The target was an acyl-CoA thioester hydrolase from Opitutae.

Target sequence: MLSASVDIRVRYEETDKMGVVYHSNYFIWFEVARVALLDELGCPYSELEKDGFFLPVLKCEASFKLPAVFDDRLKITVRIEKLPVARIEASYVVKRGDILLATGSTQHAFVSVEGRVVRPPDSFLEIAKQYFSD

Starting nanobody, numbered sequentially along the chain: QVQLVESGGGMVQPGGSLRLSCAASGFPFMFSIMSWVRRAPGKGPEWVSDIIGLSGQTYYADSVKGRFTISRDNAKNTLYLQMNSLKPEDTALYYCVKLGVKGGKPIHSWGQGTQVTVSS

Backbone model:
Amino acid sequence: MLSASVDIRVRYEETDKMGVVYHSNYFIWFEVARVALLDELGCPYSELEKDGFFLPVLKCEASFKLPAVFDDRLKITVRIEKLPVARIEASYVVKRGDILLATGSTQHAFVSVEGRVVRPPDSFLEIAKQYFSD
Amino acid sequence: QVQLVESGGGMVQPGGSLRLSCAASGFPFMFSIMSWVRRAPGKGPEWVSDIIGLSGQTYYADSVKGRFTISRDNAKNTLYLQMNSLKPEDTALYYCVKLGVKGGKPIHSWGQGTQVTVSS
Repeated sequence: MLSASVDIRVRYEETDKMGVVYHSNYFIWFEVARVALLDELGCPYSELEKDGFFLPVLKCEASFKLPAVFDDRLKITVRIEKLPVARIEASYVVKRGDILLATGSTQHAFVSVEGRVVRPPDSFLEIAKQYFSD
Repeated sequence: QVQLVESGGGMVQPGGSLRLSCAASGFPFMFSIMSWVRRAPGKGPEWVSDIIGLSGQTYYADSVKGRFTISRDNAKNTLYLQMNSLKPEDTALYYCVKLGVKGGKPIHSWGQGTQVTVSS
């Protein structure tokens, strides 16, 4: 299993006029966590893009339990439980301390600059396989 | 460099329609999550809608569901907002926003905005 956690301090620009974090910012926080996961693997997203490999979001969902507000201190945890060969399926948990605020999921594939689905780079697969048992 | 240029704003009577456009450049538009956000006079930002790059999956604020439609043309690098059944409370400066991450941090890139005014 692949996993990483990041800390997010909610900024004023992420809140709406009611002081509550609006919907799209959760997808950005999920991306921050994915970027951190790839960094920890030694496969930085920026290096993959230089080599012509992109990981756009193909599908995303979120379930909101409690609102987040300005200056909240959140932990975002990303998990990939299945070996990411054809699809990368990631799940997310957003917490303030022990309090669950939201959960989410995203689906990805490696694509070319033209948007065609491609096989993951061999370097990525070799590293990722180390975190999954036979 | 990211450039976002909104157009299509104007004055319209209640019940009318407008279509906003945002010309995007300087980034891989078809992979990006794009948003519309509006600011009414003297008020803070209000999220309107999101659209996912390749899938085209969309999300709307409750205040605009059923009246507004976000869409994109990835071949033309253009984001759209079709606004129908406009109400005076829709009066605002409408921004095209690119959502992204740079250096491990959230980065939002904003256009200059296009004014929509709904009044009798």

The structures and the effects of each edit were all predicted by computation, not measured.

The first mutant carried Ile33Leu in the binder's CDR1, and under this edit the predicted interface became stronger. Isoleucine had only grazed the target's Phe27, whereas leucine lay against both Phe27 and its neighbour Ile28. The two side chains are equal in size and differ in where they branch, so the gain probably came from a shape better suited to this hydrophobic stretch of helix. The mutant became the working design.

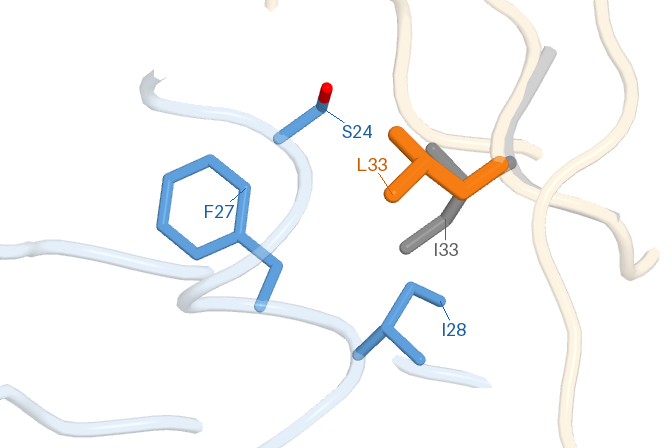
Ile33Leu, with the old side chain in gray, the new one in orange, and the target's Ser24, Phe27 and Ile28 in blue. Throughout, dashed lines are the polar contacts of just the one model drawn; the text counts only contacts that most of the models share.

The predicted affinity conferred by Leu99His, in CDR3, exceeded that of the working design. Histidine kept leucine's contacts with the target's Ser24 and Ile28 and also reached Tyr22. A flat, partly polar ring plausibly suited this mixture of aromatic, hydroxyl and aliphatic groups. Elsewhere, the binder's His108 gained a hydrogen bond to the target's Glu14, while the binder's Leu54 slipped off the target's Leu58. His99 was carried forward.

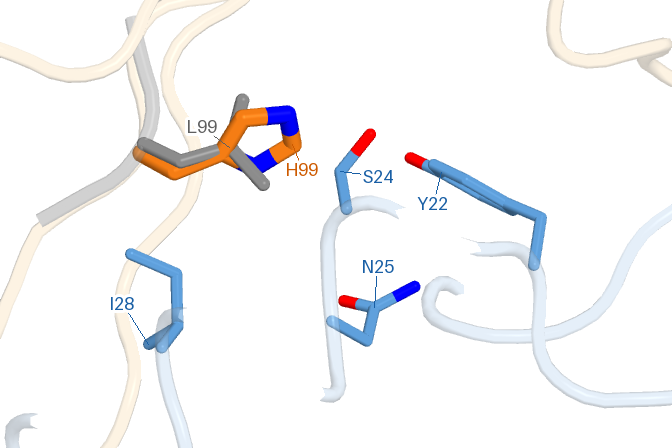
Leu99His with the target's Tyr22, Ser24, Asn25 and Ile28.

Val101Ser, when placed in CDR3 of the working design, shifted predicted binding very unfavorably. Valine had rested on the target's helical Glu31 and Val32, and serine offered only a hydrogen bond to Glu31. The binder's Ser35 and Trp47 also lost their hydrogen bonds to the target's Ser24, and the binder's Val37 left the target's Tyr22. A polar bond that must compete with water was apparently a poor exchange for nonpolar packing. Valine stayed.

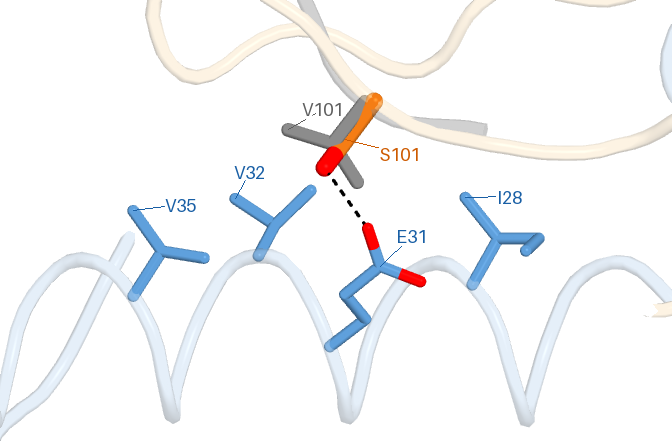
Val101Ser beside the target's Ile28, Glu31, Val32 and Val35.

Incorporating Pro28Ile in CDR1 did not appreciably alter the modelled affinity. Proline had made no lasting contact with the target, while isoleucine met the target's Phe54. The binder's Leu54 regained the target's Leu58, but the hydrogen bond from the binder's His108 to the target's Glu14 disappeared. The gains and the loss may have cancelled, or the added contact may have been worth little. The edit was not kept.

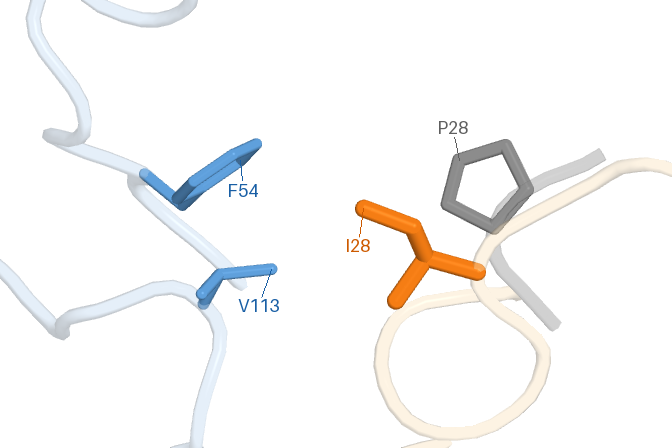
Pro28Ile with the target's Phe54 and Val113.

Under Met30Lys, also in CDR1, the computed interface became weaker. Methionine had lain along the target's Glu114, and lysine traded that contact for a hydrogen bond to the backbone of Val113 in the same loop. Despite the nearby glutamate, no salt bridge appeared. The new bond probably failed to repay the lost packing and the cost of drawing a charged group partly out of water. Methionine was retained.

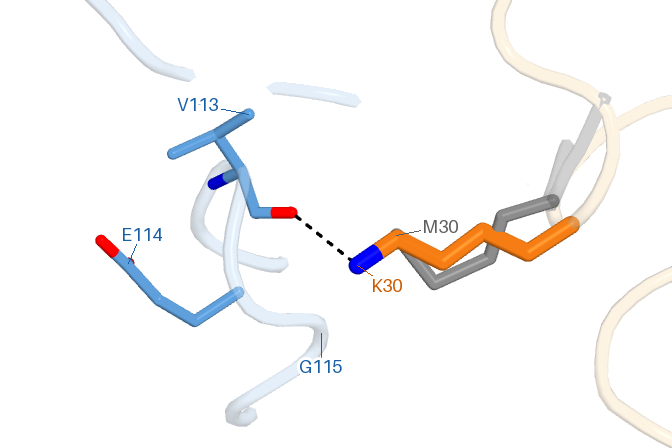
Met30Lys beside the target's Val113, Glu114 and Gly115.

The affinity expected from His108Arg, in CDR3, trailed that of the working design. Histidine had nestled against the target's Glu13 and Glu14 and hydrogen bonded to Glu14 and Asn25. Arginine kept the bond to Asn25 and formed a salt bridge with Glu14, but it gave up the packing and brought its positive charge near the target's Arg11. The binder's Ser35, Val37 and Trp47 lost contacts too. Repulsion and a poorer fit may together have outweighed the salt bridge, and the mutant was set aside.

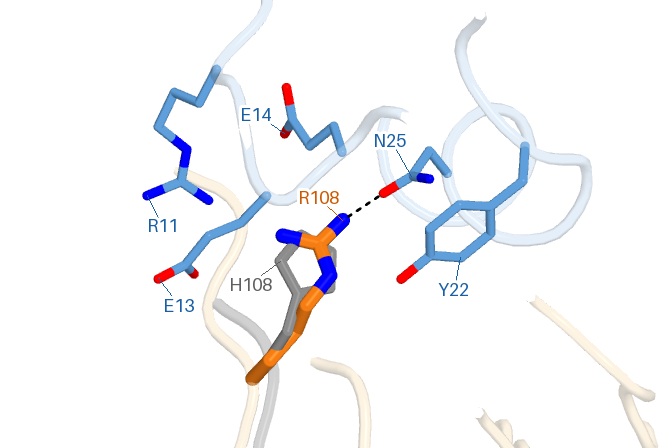
His108Arg among the target's Arg11, Glu13, Glu14, Tyr22 and Asn25.

Phe31Tyr, placed in CDR1, moved modelled binding in a sharply unfavorable direction. Phenylalanine had sat among the target's Phe54, Pro56, Val111 and Val113, of which tyrosine held only Pro56 and Val111. The binder's Gln57 gained contact with the target's Cys60, but the binder's Met30, Ser35 and Trp47 each lost an interaction. The likely difficulty was that this nonpolar patch accommodated the added hydroxyl poorly and gave it no bonding partner. Phe31 remained.

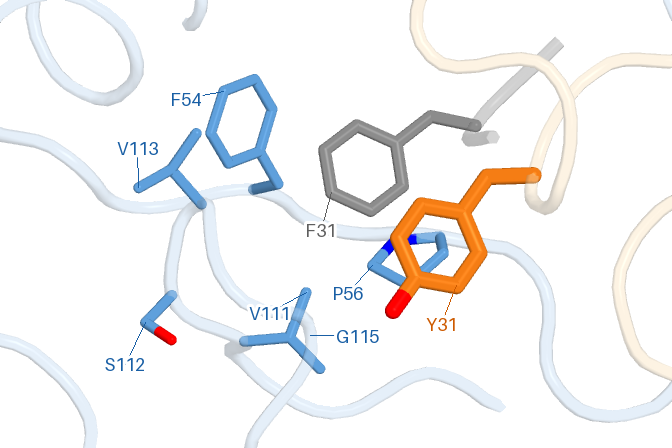
Phe31Tyr with the target's Phe54, Pro56, Val111 and Val113.

Incorporating Ser55Asn in CDR2 boosted predicted affinity. Both residues hydrogen bonded to the backbone of the target's Leu58, and asparagine actually lost serine's packing against that residue, so its own contacts did not explain the gain. Its neighbours, however, engaged more closely. The binder's Ile52 now touched the target's Phe27 and Cys60, and the binder's Leu54 formed a backbone-to-backbone hydrogen bond with the target's Val57. A somewhat larger residue may have seated the loop better. Asn55 joined the working design.

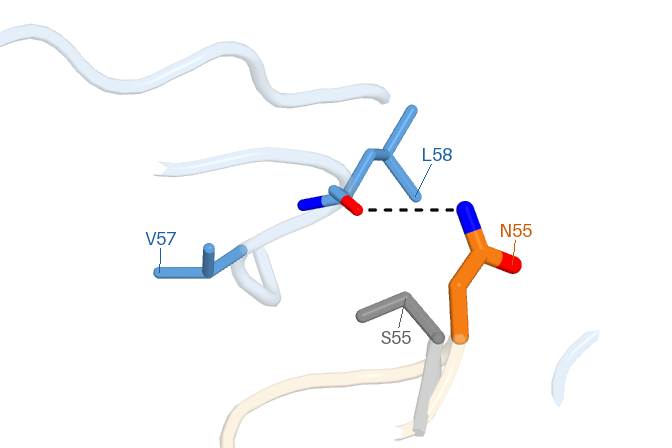
Ser55Asn beside the target's Val57 and Leu58.

Under Asp50Thr, in CDR2, the predicted interface became much weaker. Aspartate had hydrogen bonded to the target's His23 and Ser24, whereas threonine merely leaned on Ser24. The binder's Leu33, Ser35 and Val37 lost contacts with the target's Ile28, Ser24 and Tyr22 respectively, although the binder's Val101 reached the target's Val35. The shorter, neutral side chain apparently could not replace a carboxylate as acceptor for these polar groups. Aspartate was kept.

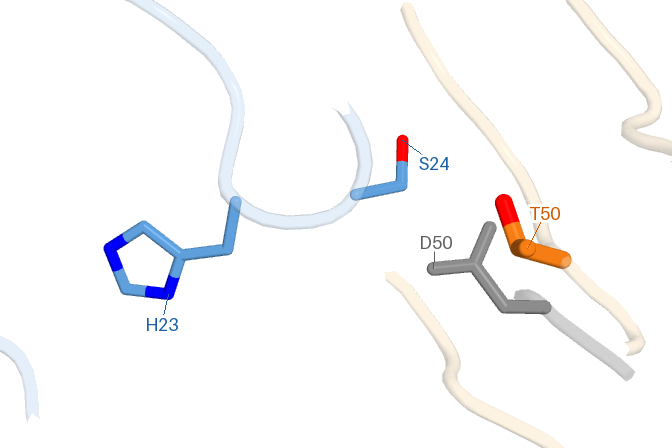
Asp50Thr with the target's His23 and Ser24.

The computed affinity conferred by Gln57Thr, in CDR2, fell short of that of the working design. Threonine still touched the target's Cys60 but lacked glutamine's hydrogen bond to its backbone, presumably because it was too short to reach. The binder's Asp50 and Asn55 gained bonds to the target's backbone, while the binder's His108 lost its bonds to the target's Glu14 and Asn25, so the cost may not have been wholly local. The edit was dropped.

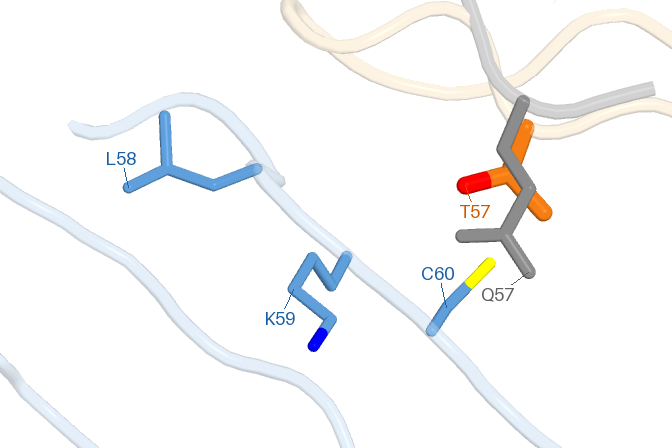
Gln57Thr alongside the target's Leu58, Lys59 and Cys60.

Leu54Phe, when introduced into CDR2, shifted expected binding unfavorably. Phenylalanine preserved leucine's contacts with the target's Pro56 and Leu58 and the backbone bond to Val57, and it extended to Gly115. At the same time the binder's Phe31 lost that glycine, and the binder's Met30 parted from the target's Glu114. The larger ring seemed to compete with CDR1 for the same target loop. Leucine stayed in place.

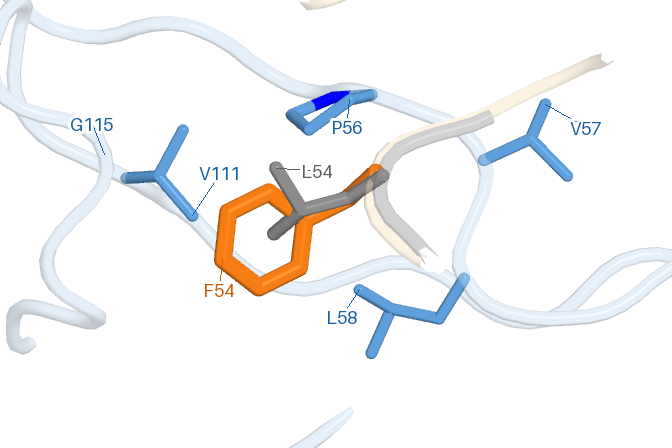
Leu54Phe with the target's Pro56, Val57, Leu58, Val111 and Gly115.

Incorporating His99Val in CDR3 greatly reduced modelled affinity. Where histidine had spanned the target's Tyr22, Ser24 and Ile28, valine reached only Ile28. The binder's Ser35, Val37 and Pro45 also lost their hold on the target's Ser24, Tyr22 and Asp16 respectively. Taken with the original leucine, which had covered an intermediate area, the result suggested that this position rewarded reach across the whole patch. His99 was retained.

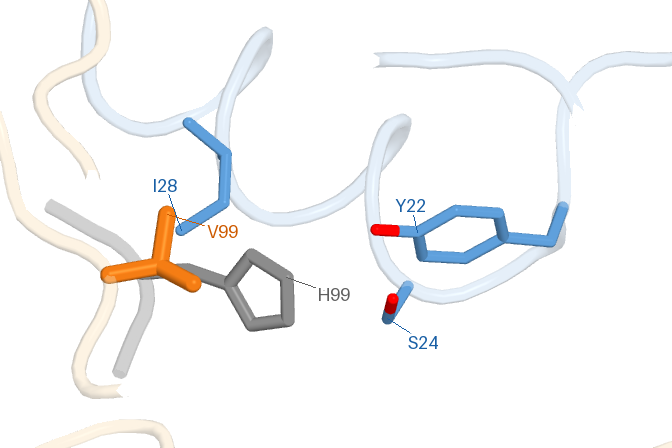
His99Val beside the target's Tyr22, Ser24 and Ile28.

Under Tyr59Thr, in CDR2, the computed interface became far weaker. Tyrosine had pressed against the target's His23, Phe27 and Cys60 and hydrogen bonded to the Cys60 backbone, thereby bridging a helix and a strand. Threonine made no stable contact, and the binder's Ser35, Val37 and Trp47 lost interactions as well. A hydroxyl was evidently of little use without the ring that carried it across the gap. The mutant was discarded.

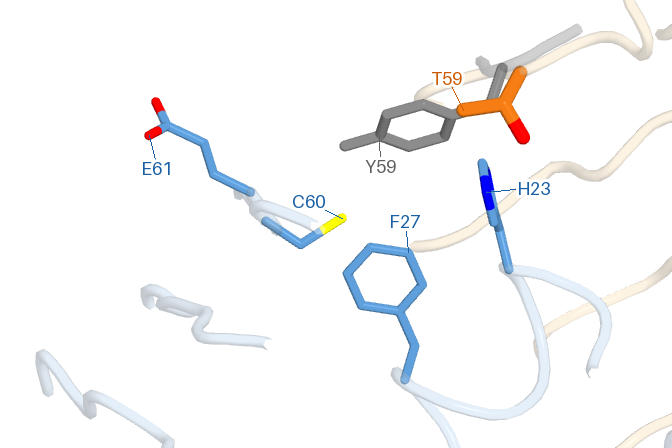
Tyr59Thr with the target's His23, Phe27, Cys60 and Glu61.

The predicted affinity conferred by Asn55Leu, in CDR2, roughly equalled that of the working design. Leucine replaced the hydrogen bond to the backbone of the target's Leu58 with packing against that residue, and the binder's His108 lost its bond to the target's Asn25. The side-chain bond at position 55 thus appeared dispensable. Asparagine and leucine have similar outlines, so size or shape may have mattered more than polarity. The working design kept Asn55.

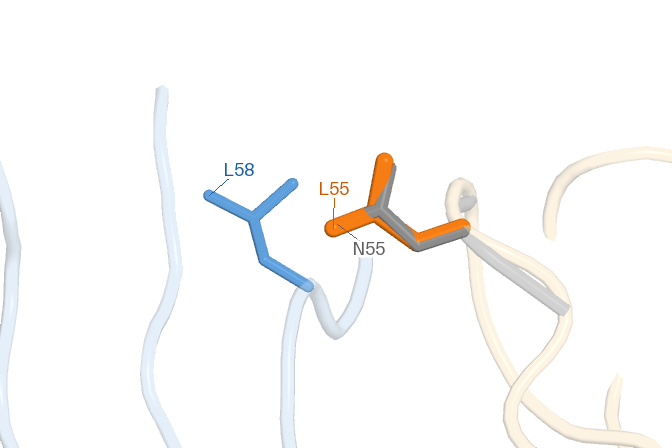
Asn55Leu beside the target's Leu58.

Phe31Leu, set into CDR1, shifted computed binding strongly for the worse. Leucine maintained contact with the target's Phe54 and Pro56 but not with Val111 and Gly115, which phenylalanine also touched in the working design. The binder's Met30, His99 and His108 each lost an interaction, while its Asp50 gained a bond to the backbone of the target's Ser24. Hydrophobicity alone seemed insufficient, and the breadth of the ring was probably needed to join the two target loops. Phenylalanine stayed.

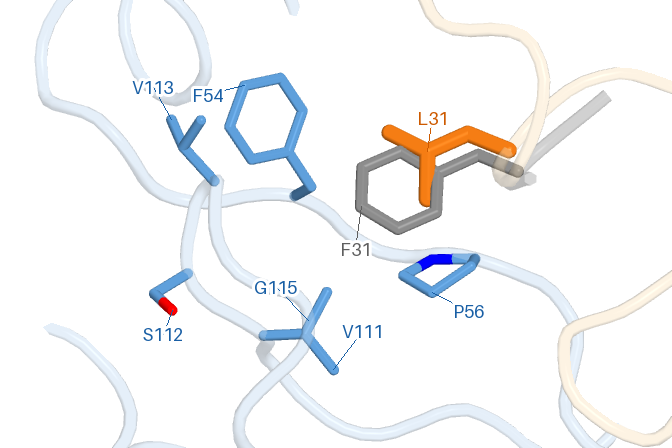
Phe31Leu among the target's Phe54, Pro56, Val111 and Gly115.

Incorporating Tyr59Lys in CDR2 cut the expected affinity severely. Lysine only brushed the target's His23 and reproduced neither tyrosine's packing with Phe27 and Cys60 nor its bond to the Cys60 backbone. Contacts made by the binder's Ser35, Pro45 and Trp47 were also lost. Like the short threonine, a long flexible chain was a poor substitute, which pointed to a need for a rigid aromatic surface. The edit was not carried forward.

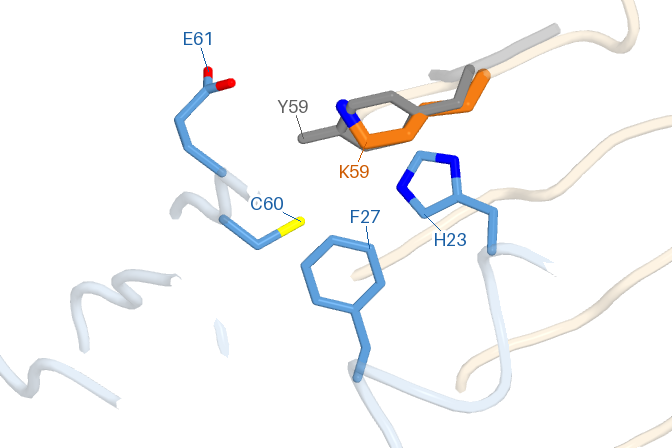
Tyr59Lys with the target's His23, Phe27, Cys60 and Glu61.

Under Asp50Glu, in CDR2, the modelled interface became neither clearly stronger nor weaker. Glutamate preserved the hydrogen bonds to the target's His23 and Ser24, adding contact with His23 and a bond to the Ser24 backbone. Against this, the binder's Glu46 lost its packing with the target's Lys17, and the binder's His108 its bond to the target's Asn25. The contrast with threonine suggested that the carboxylate mattered more than its exact reach. Asp50 remained.

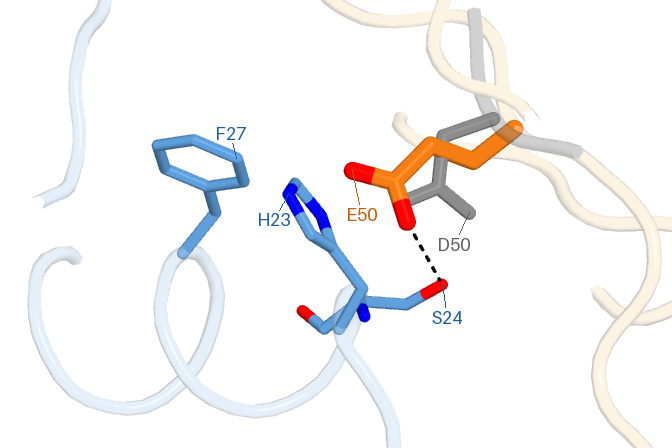
Asp50Glu beside the target's His23, Ser24 and Phe27.

The predicted affinity conferred by His108Tyr, in CDR3, lagged far behind that of the working design. Like histidine, tyrosine lay against the target's Glu13 and Glu14 and hydrogen bonded to Glu14 and Asn25, so the local contacts did not account for the drop. Farther away, the binder's Met30, Phe31 and Ser35 lost contacts, its Pro45 met the target's Tyr22, and the binder's Lys43 approached the like-charged Lys17 of the target. The bulkier ring may have nudged the whole binder out of position. Histidine was kept.

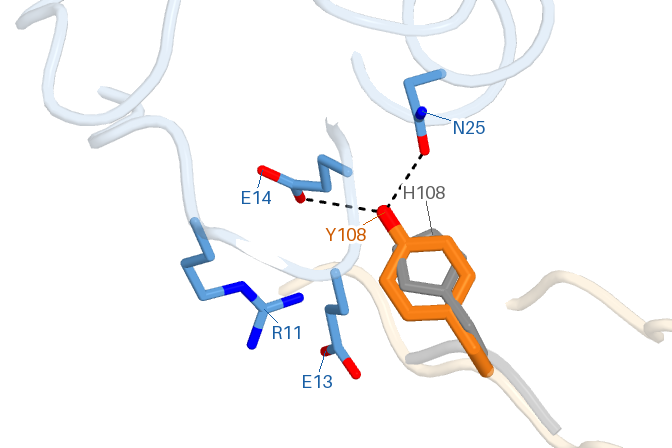
His108Tyr with the target's Arg11, Glu13, Glu14 and Asn25.

The best design overall combined Ile33Leu, Leu99His and Ser55Asn. It was predicted to bind far better than the starting nanobody, and its interface was modelled with confidence.

Final sequence: QVQLVESGGGMVQPGGSLRLSCAASGFPFMFSLMSWVRRAPGKGPEWVSDIIGLNGQTYYADSVKGRFTISRDNAKNTLYLQMNSLKPEDTALYYCVKHGVKGGKPIHSWGQGTQVTVSS

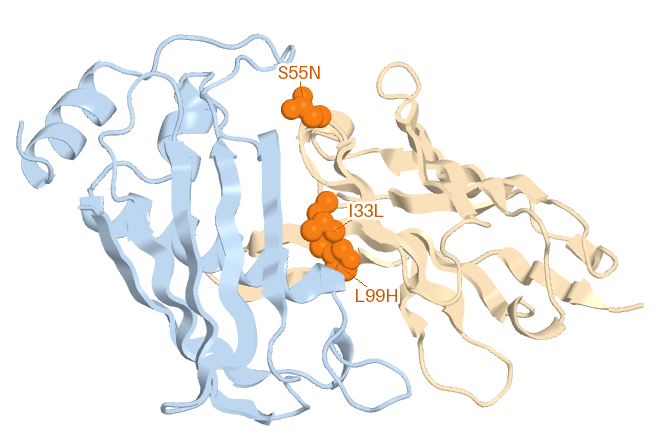
The whole final complex, with the target in pale blue, the binder in pale orange, and the side chains changed by Ile33Leu, Ser55Asn and Leu99His as orange spheres.

The predictions favored a binder that met this target's nonpolar surfaces with closely fitted side chains. The binder's Phe31 supplied a plain aromatic ring for the target's Phe54, Pro56 and Val111, and the binder's Tyr59 a ring and a hydrogen bond for the target's His23, Phe27 and Cys60. Along the target's surface from Tyr22 to Val32, the preferred binder residues were leucine at 33, histidine at 99 and valine at 101. Among the binder's polar positions, the predictions favored a carboxylate of either length at 50 for the target's His23 and Ser24, glutamine at 57 for the target's Cys60 backbone, and a compact histidine at 108 for the target's Glu14 and Asn25. Binder position 55 accepted asparagine or leucine, and position 28 proline or isoleucine.

The predictions disfavored smaller side chains at binder positions 31, 57, 59 and 99, loss of the carboxylate at 50, added polarity at 30, 31 and 101, lysine at 59, and added bulk at 54 and 108. A new hydrogen bond, salt bridge or nonpolar contact did not improve predicted binding in itself, and several came at the expense of interactions that the binder already made.